# Mutational analysis of a minibinder against a Geminocystaceae response regulator

The binder covers a surface of a Geminocystaceae response regulator formed by its N-terminal segment, a strand, and neighbouring helices and loops. The 70-residue minibinder meets this surface with two helices and a pair of strands. All structures and binding effects are model predictions, and experiments might show otherwise.

Target sequence: MKLTKTPQVLLVEDSLADITLIKRILRQRQIPNELHVVNDGVEAMAFLRKEGKYQNAPIPHIILLDLNLPKKNGKEVLKEIKSDPGLRLIPVIILTTSDNDQDIRDCYKEYANAYLCKPNSLEGLSECMAAIENFWFRFVEYTIECS

Starting binder sequence: QKFYFLGFEFDSEEEMKKFYENAKKNIREFFKEQRKKAEKKKVSYYEKFQKNAEEPLKEQYEIALKAGRQ

Backbone model:
């Protein structure tokens, strides 16, 4: 068993502060990944559909999706991903400040794979990213040293 | 004959099955931890999200199994 490529992560987020913190946290972790960032829902769908400047974009192994996005909001992006036969199997983790029950229910009903409320602190966000890592990136640890 | 699943290459169906069973265990452990940290009224949401995570993993495994057996 061997890994054929580095895990590809798509982050859909418009907050420069959150992007910067997430990049720092991922860099400090030892599991290899390649992070791609888009700042709105239109760009997210262009990336996933390999349109325009994204024609050579990789298929992500995981999508981290904020709900509050300009142009096309995160619930619209989620629905488009999960209704597209070529995209629906990609895990989508909602990573958002919203903790209201309606947003959580809407995301479950649209087949989001997890929902994580962003905490206010670096320590909390680091724990959140560690949970995401344990969920989706642990497959990489199993195989990197095989030969 | 090679099998391909979740970006990994396997030399046998048995190796891929072991990997799939470990992936299921990891998903279950993740949501067990989420439920332990959650308020009681929100525990059922994590159960629903766990189902949303497990079903596509099973589907991807079955696709990989069929492709490798050809």
């Amino acid at each position: 068993m061997k890994l054929t490529k580095t895990p590809q992560v798509l982050l859909v987020e418009d907050s420069l502060a959150d992007i910067t913190l997430i990049k720092r946290i991922l860099r400090q972790r030892q599991i290899p990944n390649e992070l791609h960032v888009v700042n709105d829902g239109v760009e997210a769908m262009a990336f996933l559909r390999k349109e325009g400047k994204y024609q050579n974009a990789p298929i992500p192994h995981i999508i981290l999706l904020d709900l509050n996005l300009p142009k096309k909001n995160g619930k619209e992006v989620l629905k488009e991903i999960k209704s597209d036969p070529g995209l629906r199997l990609i895990p989508v983790i909602i990573l958002t400040t919203s903790d209201n029950d309606q947003d959580i229910r809407d995301c479950y009903k649209e087949y989001a794979n997890a929902y994580l409320c962003k905490p206010n602190s670096l320590e909390g966000l680091s724990e959140c990213m560690a949970a995401i890592e344990n969920f989706w990136f642990r497959f990489v640890e199993y195989t990197i040293e095989c030969s | 004959q090679k099998f391909y699943f979740l970006g990994f290459e396997f030399d046998s169906e048995e190796e891929m099955k072991k990997f799939y069973e470990n992936a299921k265990k990891n998903i279950r452990e993740f949501f067990k931890e989420q439920r332990k940290k959650a308020e009681k009224k929100k525990v059922s949401y994590y159960e629903k999200f766990q189902k949303n995570a497990e079903e596509p993993l099973k589907e991807q495994y079955e696709i990989a199994l069929k492709a490798g057996r050809q």

Mutations always refer to the binder. Each variant is compared with its parent, the best design up to that point.

## 1. Q60M and A67K

Q60M and A67K alter the second helix, where Q60 rests against target L89 and A67 has no stable target contact. Predicted affinity is higher, and the variant becomes the parent. M60 still meets L89, while K67 stays free of the target. Methionine may suit the nonpolar leucine better, but the two mutations' effects cannot be separated.

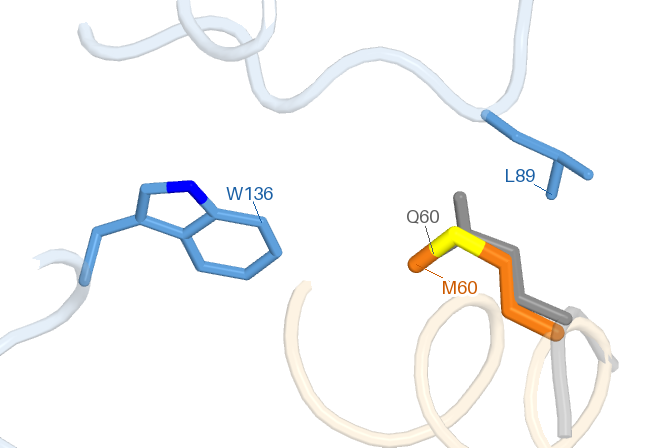
Q60M beside target L89 and W136, with the old side chain gray, the new one orange and target residues blue. Only one of the repeated predictions is pictured each time, with dashes for its possible hydrogen bonds; the discussion ignores those that don't recur across predictions.

## 2. K41L

K41L replaces a second-helix lysine that only grazes target D101. The variant is expected to be a much weaker binder and is dropped. No reliable bound arrangement emerges. Losing a positive charge near aspartate may matter, although so slight a contact hardly explains the effect.

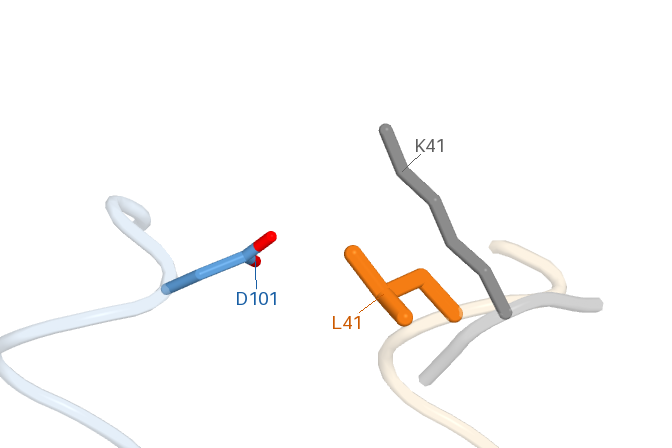
K41L beside target D101.

## 3. Q34R and M60Q

Q34R changes a first-helix glutamine that hydrogen-bonds to the backbone of target Y115 and touches L116, while M60Q restores glutamine beside target L89. Predicted affinity is much lower, so the parent stays. R34 only brushes target L116 and A131, and binder K42 and Y45 lose contact with target D101, although Q60 bonds to the L89 backbone. The lost interactions may contribute, but neither mutation is isolated.

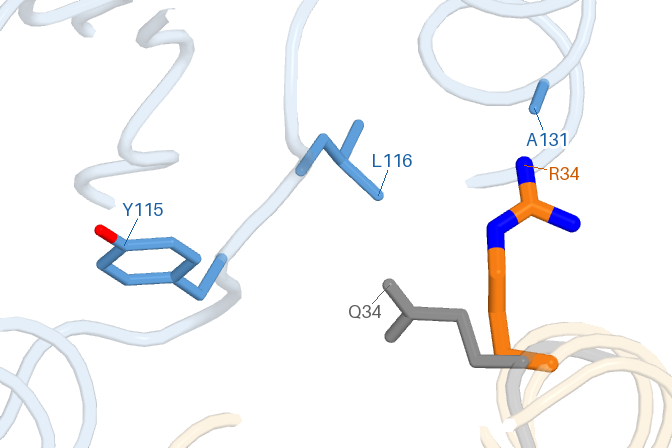
Q34R with target Y115, L116 and A131.

## 4. Y45I

Y45I removes a second-helix tyrosine that lies against target D101, I104, R105 and Y108 and hydrogen-bonds to R105. Predicted affinity is essentially unchanged, and the parent is kept. I45 retains contact with I104 and R105, while binder N52 gains packing against Y108. The ring and its hydrogen bond thus appear dispensable when some packing remains.

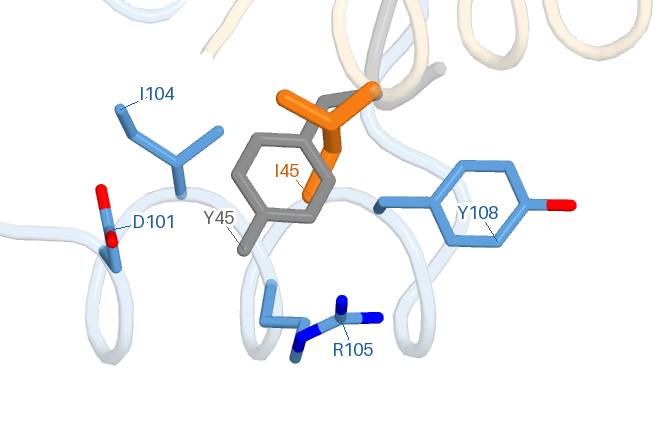
Y45I with target D101, I104, R105 and Y108.

## 5. F31V

In the first helix, F31V shrinks a side chain seated on target A114 and F135. The result is expected to be a much weaker binder, and F31 stays. The variant cannot be placed reliably on the target. Valine is probably too short to reach this nonpolar patch.

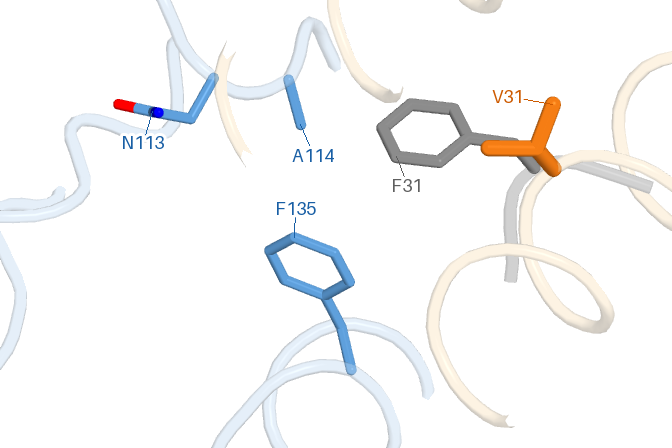
F31V, overlaid on the parent's pose, with target N113, A114 and F135.

## 6. F30V

F30V makes the same exchange next door, where F30 covers target A114, L116, A131 and F135. Predicted affinity is much lower, and the mutation is discarded. Again the binding mode is uncertain. The adjacent phenylalanines likely form a hydrophobic anchor that a small side chain cannot maintain.

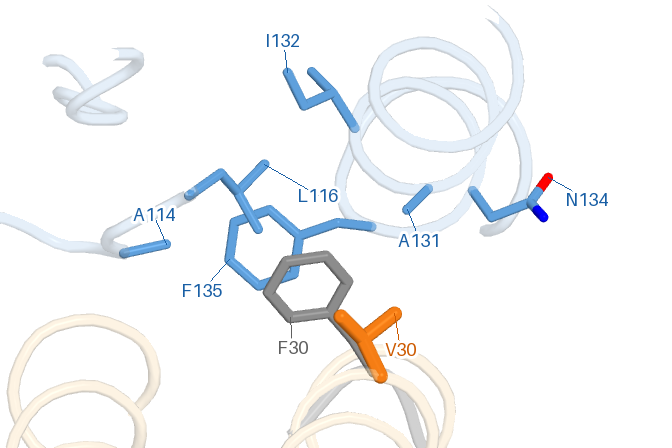
F30V, overlaid on the parent's pose, with target A114, L116, A131 and F135.

## 7. P56L

P56L replaces a second-helix proline in marginal contact with target L89 and N113. This variant is expected to be a stronger binder and is carried forward. L56 nestles against target L89 and P91. The gain may reflect fuller contact with that loop, a more regular helix without proline, or both.

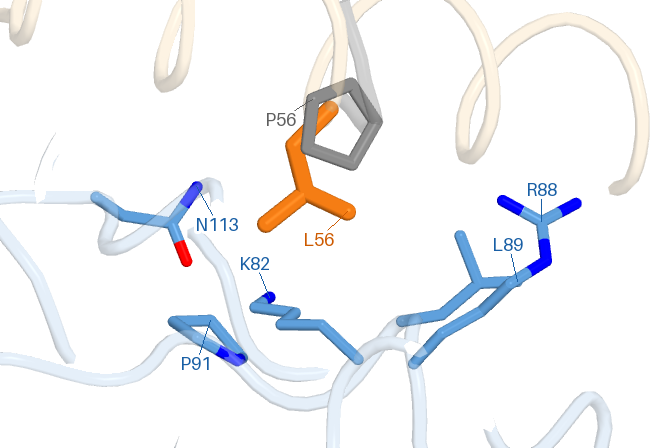
P56L with target L89, P91 and N113.

## 8. K42S

K42S shortens a second-helix lysine that hydrogen-bonds to the backbone of target D99 and leans on I104. Predicted affinity is lower, so K42 is retained. S42 makes no lasting target contact, and a new salt bridge from binder K41 to target D101 apparently does not compensate. Serine probably lacks the necessary reach.

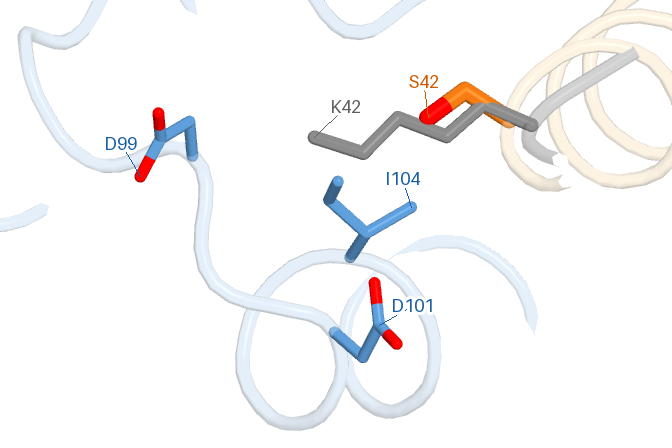
K42S with target D99, D101 and I104.

## 9. L56T

L56T puts a smaller, polar residue where leucine contacts target L89 and P91. The variant is expected to bind about as well as the parent, which keeps L56. T56 still touches L89 and hydrogen-bonds to target N113, perhaps offsetting the lost P91 contact. The tie also fits the idea that removing proline is what helps here.

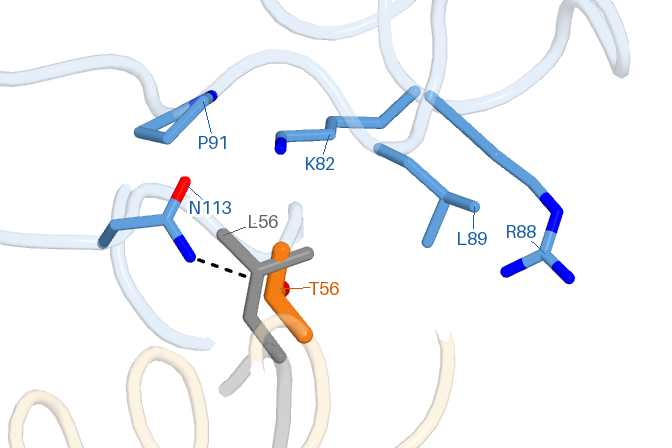
L56T with target L89, P91 and N113.

## 10. A53V

A53V enlarges a second-helix alanine that lightly touches target N113 and W136. Predicted affinity is much lower, and alanine stays. V53 presses against target N113, F135 and F139, and the binder shifts position. The branched side chain seems too bulky for the original fit, so its new contacts may reflect displacement.

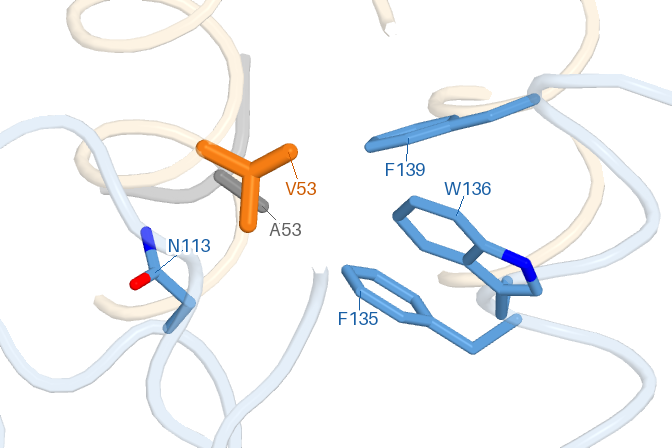
A53V with target N113, F135, W136 and F139.

## 11. L6V and Q34F

L6V trims a loop leucine resting on target F139, and Q34F replaces a glutamine that, in this parent, only skims target Y115 and L116. The pair is expected to give a weaker binder and is not kept. V6 merely grazes target H61, whereas F34 lies against L116 and A131. Lost loop packing may outweigh the ring's contacts, though either mutation could be responsible.

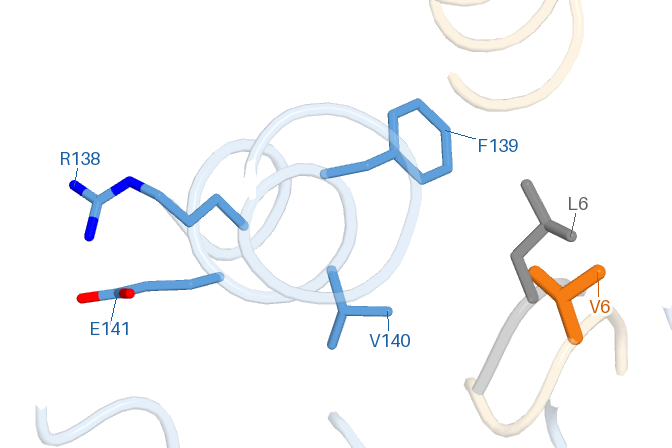
L6V with target R138, F139, V140 and E141.

## 12. G7A

G7A adds a methyl group to a loop glycine whose backbone hydrogen-bonds to target T4. Predicted affinity is higher, making this the new parent. A7 preserves the bonding to T4 and adds contact with target H61. The methyl group plausibly fills a small space and may also steady the loop.

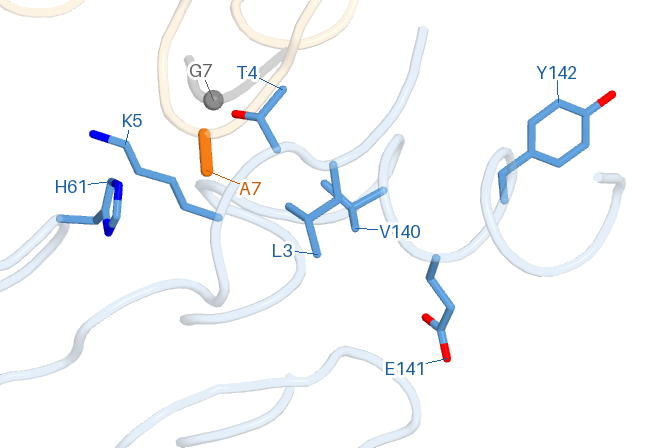
G7A with target L3, T4, K5 and H61.

## 13. E29P and F49Y

E29P changes a first-helix residue with no persistent target contact. F49Y adds a hydroxyl to a second-helix ring surrounded by target I104, C107, Y108, A112, A114 and Y115. The variant is expected to be a much weaker binder and is set aside. Y49 hydrogen-bonds to the I104 and Y108 backbones, and P29 remains off the interface. Binder F30 loses target L116, and binder N52 loses its bond to target N113. Proline may distort the helix, or the hydroxyl may crowd the pocket.

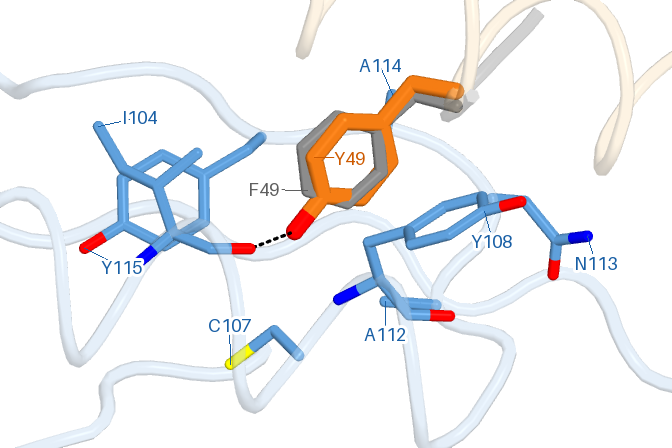
F49Y with target I104, C107, Y108, A112, A114 and Y115.

## 14. E9Y and M60L

E9Y replaces a second-strand glutamate that touches target K2 and T4, holding K2 through a backbone hydrogen bond and a salt bridge. M60L changes a methionine now barely reaching target L89. Predicted affinity is lower, and neither mutation is retained. Y9 keeps the backbone bond and packing, and L60 settles against L89. The missing salt bridge is a plausible cause, though not an isolated one.

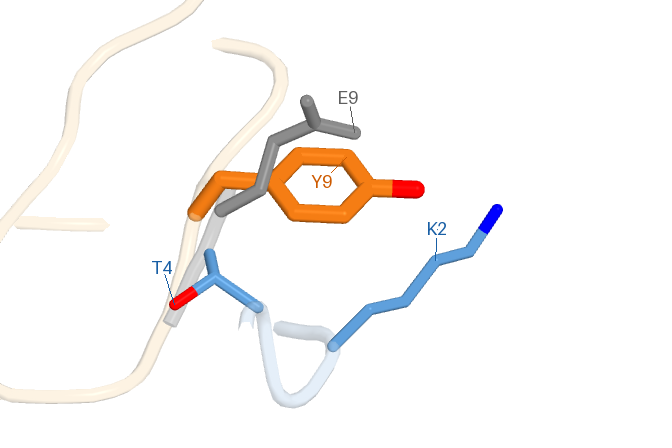
E9Y with target K2 and T4.

## 15. F19A and A23K

In the first helix, F19A removes a ring lying on target M1 and F139, while A23K lengthens a residue at the fringe of F139. The variant is expected to be a stronger binder, and both mutations pass into the parent. K23 hydrogen-bonds to the backbones of target N134, F135 and W136 and lies along the latter two residues. A19 only brushes target Y142, and binder F8 and E15 lose target V140 and M1, respectively. Lysine may cap exposed carbonyls at the end of the target helix and outweigh these losses, but it is not tested alone.

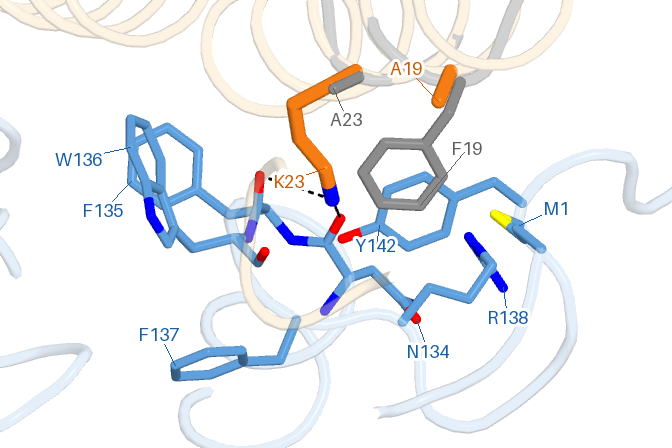
A23K and F19A with target M1, N134, F135, W136 and Y142.

## 16. E9R and F10V

E9R and F10V alter the second strand, where E9 pairs with the backbone of target K2 and touches T4, and F10 contacts M1. Predicted affinity is much lower, leaving the parent in place. Neither new residue holds the target, the binder shifts, and binder A7 and K23 lose some contacts. Repulsion between arginine and K2, loss of the aromatic ring, or both may release the strand.

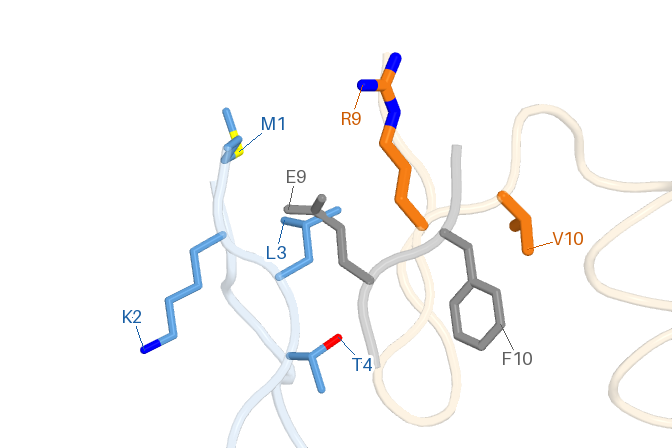
E9R and F10V with target M1, K2, L3 and T4.

## 17. K23Q and F31W

K23Q replaces the lysine bonded to the backbone of target N134 through W136, and F31W enlarges the ring on target A114 and F135. This variant is expected to be a much weaker binder and is not adopted. Q23 hydrogen-bonds only to F135 while touching target W136 and F139, and W31 keeps the same partners. Binder Q34, K42 and A53 lose interactions with target Y115, D101 and N113, respectively. Poorer helix capping or crowding by tryptophan could each contribute.

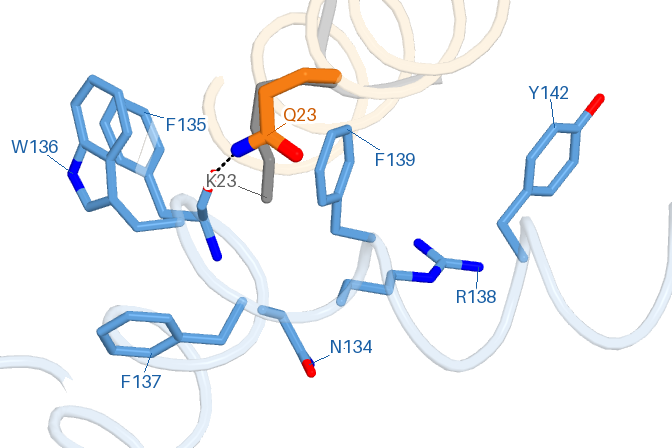
K23Q with target N134, F135, W136 and F139.

## Final design and interface preferences

The best design is variant 15, carrying G7A, F19A, A23K, P56L, Q60M and A67K. Its predicted affinity is much higher than that of the starting binder, and its interface is modelled with confidence.

Final binder sequence: QKFYFLAFEFDSEEEMKKAYENKKKNIREFFKEQRKKAEKKKVSYYEKFQKNAEELLKEMYEIALKKGRQ

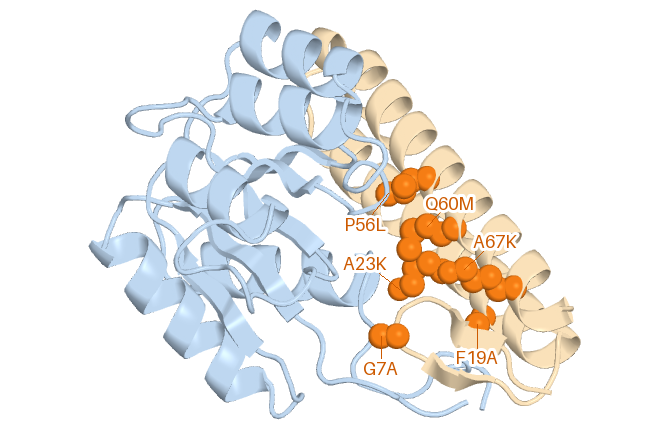
The final complex, with the target pale blue, the binder pale orange and side chains that differ from the start as orange spheres.

The predictions favor a hydrophobic center, with binder F30 and F31 on target A114 and F135, and binder F49 in the pocket beside target I104 and Y108. Around it, they favor lysines at binder positions 23 and 42, long enough to reach target backbone carbonyls. At the target's N terminus, the preferred binder keeps backbone pairing through A7 and E9, with F8 and F10 providing aromatic packing. Binder position 53 is best kept small, whereas 45 accepts tyrosine or isoleucine and 56 accepts leucine or threonine.

The predictions argue against valine at binder positions 30, 31 or 53, serine at 42, proline at 56 and, for unclear reasons, leucine at 41. Evidence against replacing binder E9, Q34 or F49, or placing proline at 29, is less direct because those changes occur only alongside other mutations.